Antibody variants against a MazG domain protein from Nostocaceae

A lone tyrosine sits on a largely hydrophobic helix in the target, the NTP pyrophosphohydrolase MazG putative catalytic core domain-containing protein from Nostocaceae. An antibody Fv is modelled against this helix, a neighbouring helix and a short strand. All structures and binding effects here are computed estimates awaiting experimental confirmation.

Target sequence: MTPVVKPSSWLEKGIQLKKVNNINLFKITDELSDRMQELVDKKTADSQTPEEEAELEAIGELVIIVTYINGMIANEARESNEPGNRDMGIDRN

Starting design: VH: EVTLKESGPALVKPTQTLTLTCTFSGFSLSTSGISVGWIRQPPGKALEWLANIFSSDAKFYNPSLKNRLTISKDTSKNQVVLTMTNMDPVDTATYYCARIYDTYFDVWGQGTMVTVSS VL: DIQMTQSPSSLSASVGDRVTITCLASEDILISLAWYQQKPGKAPKLLIYAAFMTESGVPSRFSGSGSGTDYTLTISSLQPEDFATYYCQQLFLFGVTFGGGTKVEIK

In silico complex, binder last:
């Protein structure tokens, strides 16, 4: 019985914070990026195991979650700064 | 089956306001994480994003066109409406609406051609 | 505002050729990238999402790769039905920018 790889399996090693224009965003680590490339290369070569196929799907779901979270962070920063998307003042959280 | 269909005028005069309606079926904007967006394509040219609206009513606009665009939704009618002010002949394009599910435009309407000319 | 530079703008290739299309983002888009296929007179169709993930029903000859600012779409063995224009699209921070497109012509 093989363990199920879930999107959360990569949280500790695959996700890091990066500051972009004074906003903290989540970034995929080099370790996760390298593993994604390895899994895609195996898929292209038709040499992927069922476990590796499940891992790639789980990583894809994690990337979708991170993309949404980063969008929400940026949207909150935009709304705090100004109606009409102008920077009119200091953020107040 | 998910479908979207664009409707609105085929011809608009310069300076007029364009109003386009996207009517969709097979999903609801009451579902979290779903949005509908508008994209246009001038004849023979690249795709250009206009605006997205989420189920939460969060709205995002192309910064180059932000002052000309308004997007809104009517969840009970399964419609999203785009308004674009001060139309110009350079705005002649095919206008698409599309669903965003999990961050990507996964289903597109067939598009509607809008010509801006005197 | 994130700019996407797509290359080449057009190419011609023979059936069976390996085709590579690239997109450069003006800043790190954290693999928040999609690829679309558009045939003449039709709406675009999603091929690849999250830079790597193949959409359901898309042939396995299509693959995506890249990270940071550099992304590629590869068609491993070009088929006659792959005549189309291909677009990349970033969706970082709920903003959207399309590349300029790559027109693929089959000889």
């Amino acid at each position: 019985m093989t363990p199920v790889v879930k999107p959360s399996s990569w949280l500790e090693k695959g996700i890091q914070l990066k500051k972009v224009n004074n906003i903290n965003l989540f970034k995929i680590t080099d370790e996760l990026s390298d593993r994604m490339q390895e899994l895609v290369d195996k898929k292209t070569a038709d040499s992927q195991t069922p476990e590796e196929e499940a891992e790639l799907e789980a990583i894809g779901e994690l990337v979708i979650i991170v993309t949404y979270i980063n969008g929400m962070i940026a949207n909150e920063a935009r709304e705090s700064n100004e109606p009409g998307n102008r920077d009119m003042g200091i953020d107040r959280n | 089956e998910v479908t979207l269909k664009e409707s609105g005028p085929a011809l608009v005069k310069p300076t007029q306001t364009l109003t386009l309606t996207c009517t969709f079926s097979g999903f609801s904007l009451s579902t979290s994480g779903i949005s509908v967006g508008w994209i246009r394509q001038p004849p023979g040219k690249a795709l250009e994003w206009l605006a997205n609206i989420f189920s939460s009513d969060a709205k995002f606009y192309n910064p180059s066109l932000k002052n000309r665009l308004t997007i809104s939704k009517d969840t009970s009618k399964n419609q999203v409406v785009l308004t674009m002010t001060n139309m110009d002949p350079v705005d002649t394009a095919t206008y698409y609406c599309a669903r965003i599910y999990d961050t990507y435009f996964d289903v597109w309407g067939q598009g509607t051609m809008v010509t801006v000319s005197s | 505002d994130i700019q996407m530079t797509q290359s080449p703008s057009s190419l011609s290739a023979s059936v069976g050729d390996r085709v590579t299309i690239t997109c450069l983002a003006s800043e790190d888009i954290l693999i928040s990238l999609a690829w679309y296929q558009q045939k003449p007179g039709k709406a675009p169709k999603l091929l690849i999402y999250a830079a790597f993930m193949t959409e359901s029903g898309v042939p396995s000859r299509f693959s995506g790769s890249g990270s940071g600012t550099d992304y590629t779409l590869t068609i491993s063995s070009l088929q006659p039905e792959d005549f189309a224009t291909y677009y990349c699209q970033q969706l970082f921070l709920f903003g959207v920018t399309f590349g300029g497109g790559t027109k693929v012509e089959i000889k």

Antibody residues are marked HC (heavy chain) or LC (light chain) and numbered sequentially along each chain; unmarked residues belong to the target. Each trial mutates the working design, the best so far, and is compared with it.

Trial 1 makes LC I31A in CDR-L1, where isoleucine rests against I28, M36 and V63. The variant's predicted affinity stays about level with the working design. Alanine only grazes I28 and V63, while LC M53 gains contact with E57, so the isoleucine's bulk appears dispensable here. The mutation is not kept.

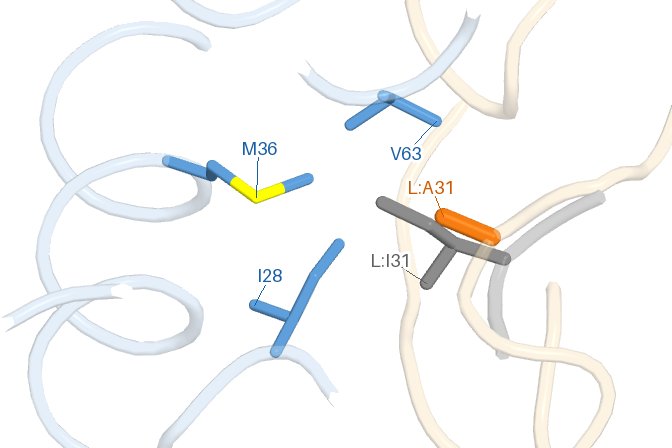
LC I31A beside I28, M36 and V63, with the old side chain gray, the new one orange and target residues blue. Dashes in these pictures mark polar contacts in a single prediction; the text follows the consensus of the predictions, so the two can differ.

Trial 2 makes LC M53V in CDR-L2, replacing a methionine that lies against L56 and G60. Modelled binding stays level. In a shifted pose, valine retains only L56 and HC Y104 meets I64, which may offset the shorter reach. Methionine stays.

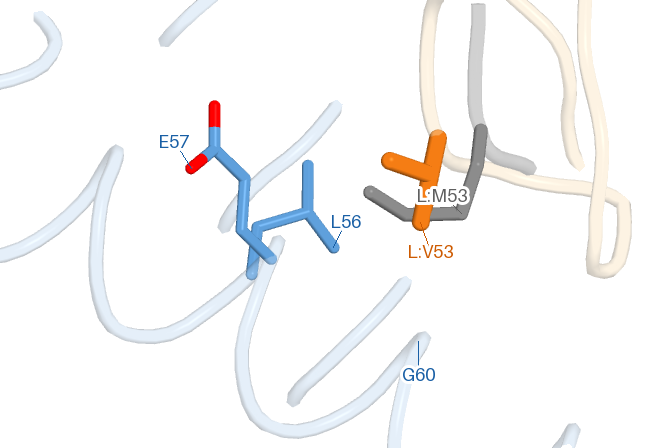
LC M53V beside L56, E57 and G60.

Trial 3 makes LC F94Y in CDR-L3, adding a hydroxyl to a ring that contacts Y68, G71 and M72. The computed outcome is flat for binding. The pose moves, tyrosine hydrogen-bonds to N21 and leans on R78, and LC L93 loses N70. One set of contacts seems to substitute for another, and phenylalanine is retained.

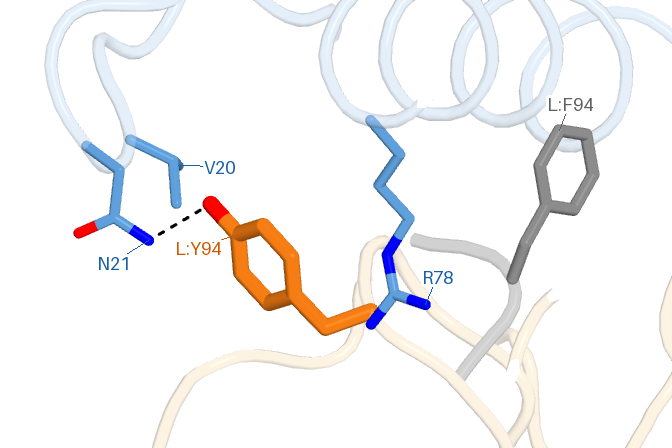
LC F94Y near V20, N21 and R78, with the old binder laid onto the new pose.

Trial 4 makes HC D102K in CDR-H3, reversing the charge of a residue that touches I64. The variant is predicted to be a greatly improved binder and becomes the working design. The pose shifts, but lysine still touches I64, so that contact does not explain the gain. Electrostatics is a plausible cause: E57 and E61 lie along the same helix as I64 and should favor lysine over aspartate.

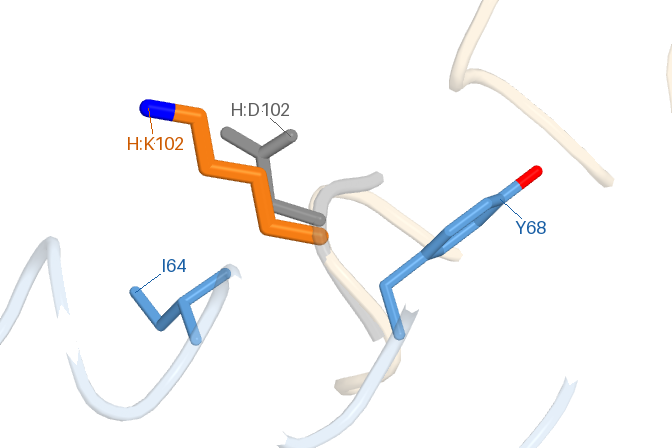
HC D102K beside I64 and Y68.

Trial 5 makes LC I31F, where isoleucine now contacts I28 and V63. Binding is expected to be essentially unaffected. Phenylalanine contacts only I28, suggesting that its larger ring finds no extra useful surface in this setting. The working design is unchanged.

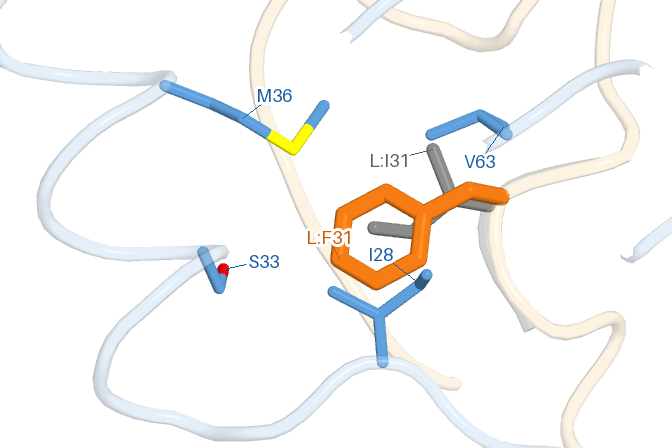
LC I31F among I28, S33, M36 and V63.

Trial 6 combines LC I31N and LC M53R. The isoleucine touches I28 and V63, and the methionine touches L56, E57 and G60. The pair sharply reduces predicted binding and is discarded. Asparagine merely brushes M36 and V63. Arginine leaves L56, lies along G60 and forms salt bridges with E57 and E61, while LC T54 hydrogen-bonds to K43. Stripping water from two polar side chains and losing hydrophobic contact may cost more than these bonds return, although neither mutation can be blamed alone.

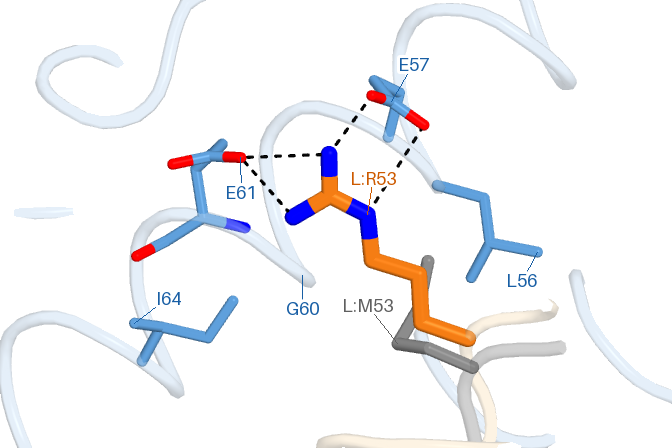
LC M53R beside L56, E57, G60, E61 and I64.

Trial 7 makes LC F94S, removing the ring that covers Y68, G71 and M72. Predicted affinity sinks below that of the working design. Serine holds no stable contact, the pose shifts, and LC L93 loses L25 and N70, although LC L30 picks up L25. Since tyrosine is tolerated, the position probably needs a large or aromatic side chain. Phenylalanine stays.

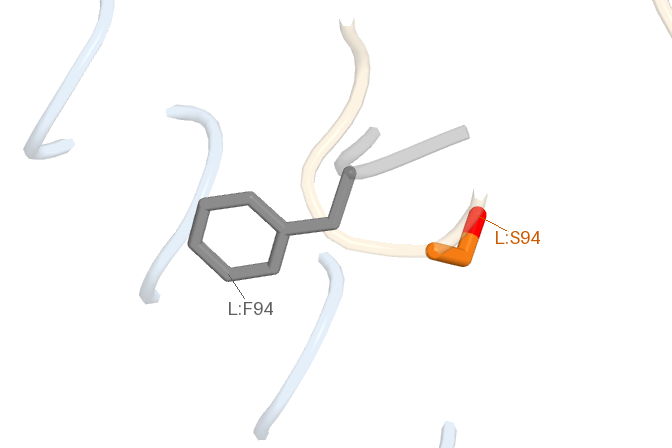
LC F94S, with the old binder laid onto the new pose.

Trial 8 combines HC T103V in CDR-H3 with LC L30V in CDR-L1; threonine contacts Y68 and leucine contacts K27. Modelled binding rises, and both mutations enter the working design. HC V103 touches T67 as well as Y68, LC V30 touches I28 as well as K27, and LC D28 loses its salt bridge to K18. Replacing threonine's hydroxyl with a methyl may suit the hydrophobic helix, and valine may fit the strand more closely, but the contributions cannot be separated.

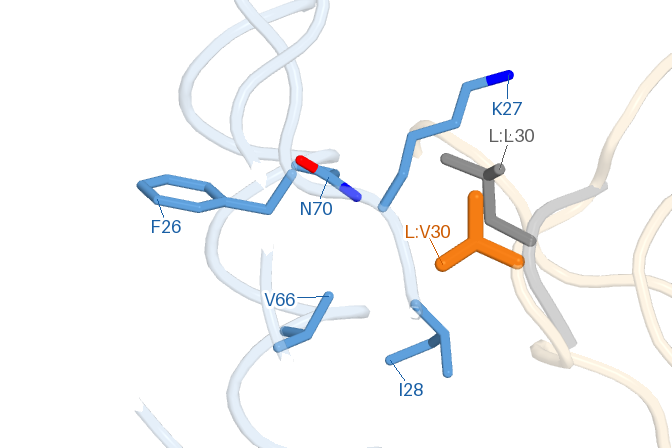
LC L30V near F26, K27, I28, V66 and N70.

Trial 9 makes LC I31F in this background, where isoleucine contacts I28, M36 and V63. The computed outcome is positive for binding, and the mutation is carried forward. The ring sits against I28 and S33, and LC L91 gains contact with T67. The same mutation is neutral in trial 5, so its benefit appears to depend on one or both new valines, perhaps because the adjacent LC V30 alters how the ring is seated.

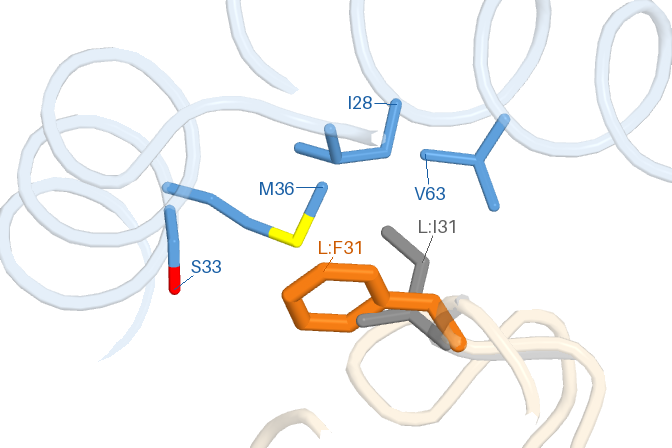
LC I31F among I28, S33, M36 and V63.

Trial 10 makes HC Y61H in CDR-H2. The tyrosine shares a backbone hydrogen bond with D91, and both rests against and hydrogen-bonds to N93. The variant is modelled as a binder equivalent to the working design and is not kept. Histidine makes no lasting target contact, which suggests that these bonds to the target's C-terminal tail contribute little.

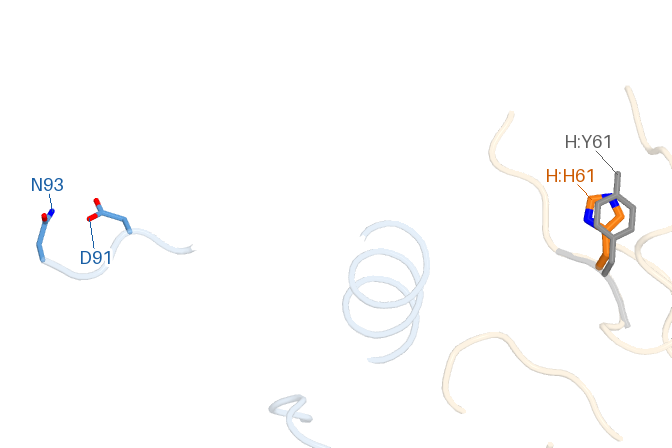
HC Y61H near D91 and N93.

Trial 11 makes HC A58W in CDR-H2, where alanine only skims R92. Binding is expected to remain about the same. Tryptophan reaches M72, but the added contact may be too exposed to matter. Alanine stays.

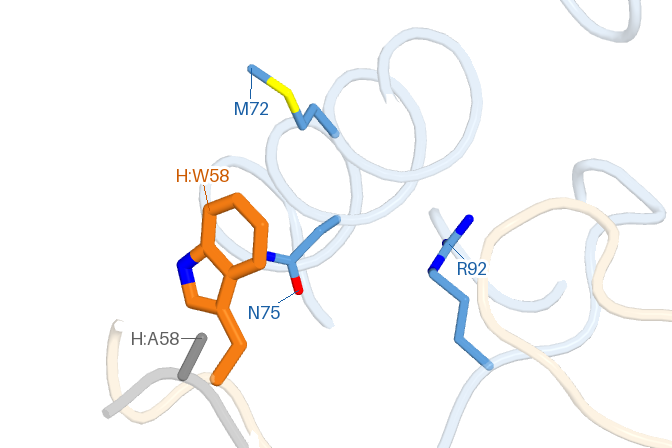
HC A58W near M72, N75 and R92.

Trial 12 makes HC Y61R, again replacing the tyrosine bonded to D91 and N93. The mutation does not appreciably alter predicted binding and is set aside. Arginine finds no steady partner, even in the acidic D91, possibly because the tail is mobile and well hydrated.

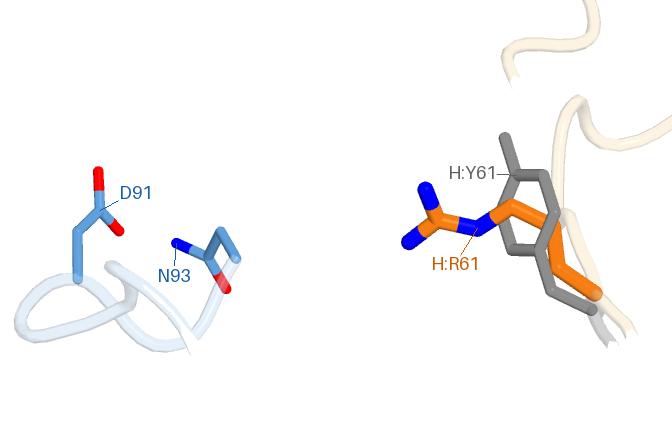
HC Y61R near D91 and N93.

Trial 13 makes HC Y61F, removing just the hydroxyl from the residue that contacts D91 and N93. Predicted affinity stays level with the working design. Phenylalanine also releases the tail, while LC S32 gains packing against T67. Three neutral replacements point to a permissive position, and tyrosine remains.

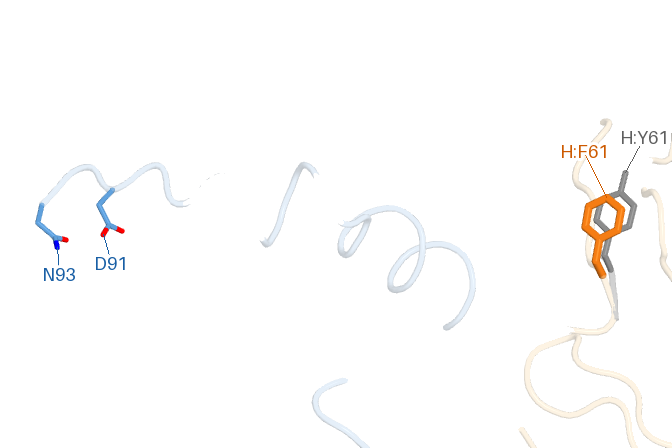
HC Y61F near D91 and N93.

Trial 14 combines HC A58Y with LC F52T in CDR-L2. The alanine grazes R92, and the phenylalanine covers M36, Q37 and V40. Modelled binding holds level, and neither mutation is kept. In a shifted pose, tyrosine meets M72 and N75, while threonine retains only V40. LC F31 adds V63, and LC T54 hydrogen-bonds to K43. Gains and losses may cancel, or both mutations may matter little.

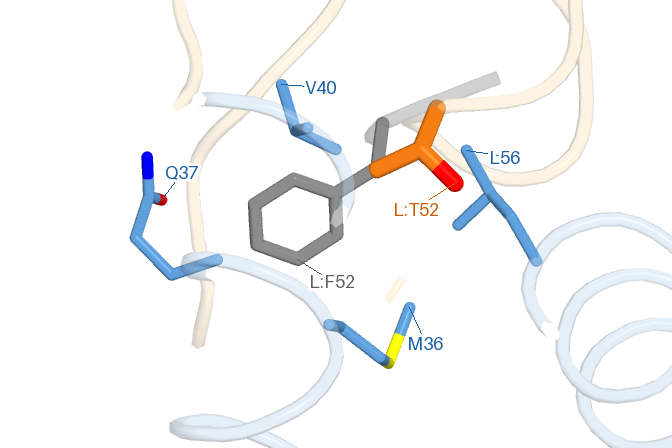
LC F52T beside M36, Q37, V40 and L56.

Trial 15 makes LC L93I in CDR-L3, where leucine fits among L25, N70 and A74. The computed outcome is strongly negative for binding, so leucine stays. Isoleucine keeps only A74, and LC L91 loses T67, although LC F31 gains V63 and LC S32 packs against T67. The two isomers differ in shape, and branching next to the backbone probably keeps isoleucine from spanning the strand and helix.

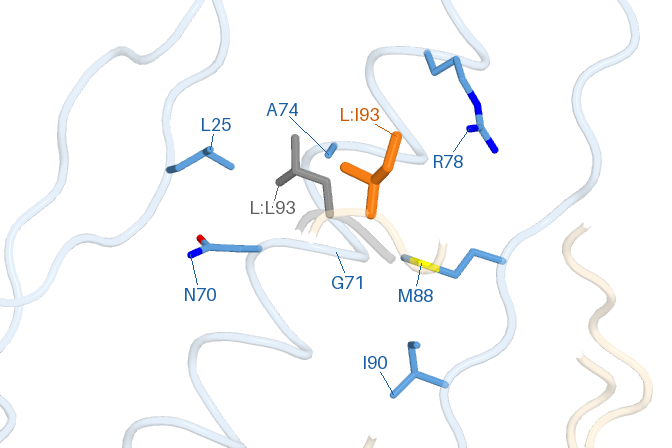
LC L93I among L25, N70, G71, A74, R78, M88 and I90.

Trial 16 makes HC F54R in CDR-H2, replacing a phenylalanine that lies against Y68. The variant is predicted to be a compromised binder and is dropped. Arginine scarcely reaches Y68, and a new contact between LC F31 and V63 does not compensate. The likely cost is the exchange of ring-to-ring packing for a charge beside a hydrophobic surface.

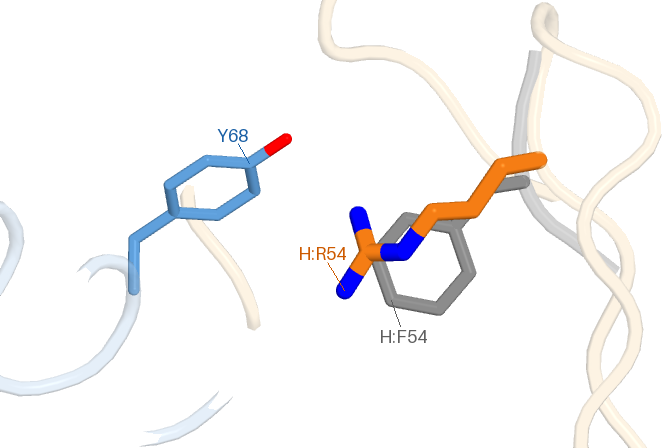
HC F54R beside Y68.

Trial 17 makes LC L91R in CDR-L3, where leucine contacts T67. Binding is expected to be severely compromised, and leucine is retained. Arginine makes only glancing contact with T67, the pose shifts, and HC V103 loses Y68. A long, charged side chain probably cannot fit this central position without disturbing the surrounding packing.

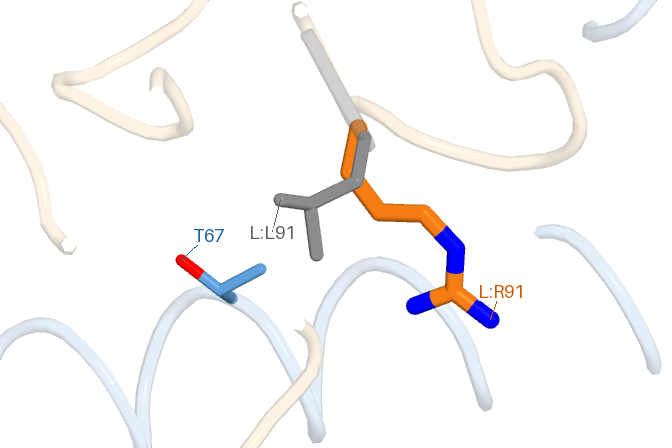
LC L91R beside T67.

The best design overall comes from trial 9 and carries HC D102K, HC T103V, LC L30V and LC I31F. It is predicted to bind far better than the starting design, and its interface is modelled with confidence.

Final design: VH: EVTLKESGPALVKPTQTLTLTCTFSGFSLSTSGISVGWIRQPPGKALEWLANIFSSDAKFYNPSLKNRLTISKDTSKNQVVLTMTNMDPVDTATYYCARIYKVYFDVWGQGTMVTVSS VL: DIQMTQSPSSLSASVGDRVTITCLASEDIVFSLAWYQQKPGKAPKLLIYAAFMTESGVPSRFSGSGSGTDYTLTISSLQPEDFATYYCQQLFLFGVTFGGGTKVEIK

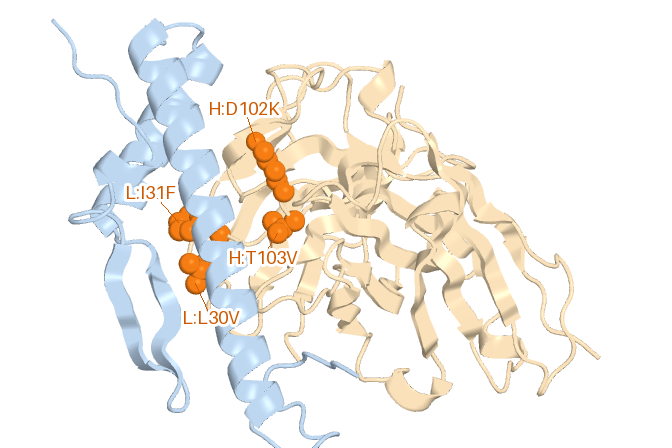
The final complex, with the target pale blue, the binder pale orange and side chains that differ from the start as orange spheres.

The predictions favor a hydrophobic surface fitted around the helix bearing Y68. HC F54, HC V103 and LC F94 surround that tyrosine, LC L91 meets T67, and LC L93 spans L25, N70 and A74. They also favor lysine over aspartate at HC 102, which forms a salt bridge with E61 in the final model. Near K27, I28 and S33, phenylalanine at LC 31 is preferred once LC V30 and HC V103 are present. HC 58 and HC 61 appear tolerant, with no gain from the replacements tried.

The changes to avoid, by the same predictions, are arginine at HC 54 or LC 91, isoleucine at LC 93, serine at LC 94, and the pairing of LC I31N with LC M53R. Overall, the models favor nonpolar side chains of matching shape at the centre and a complementary charge where it displaces no hydrophobic packing.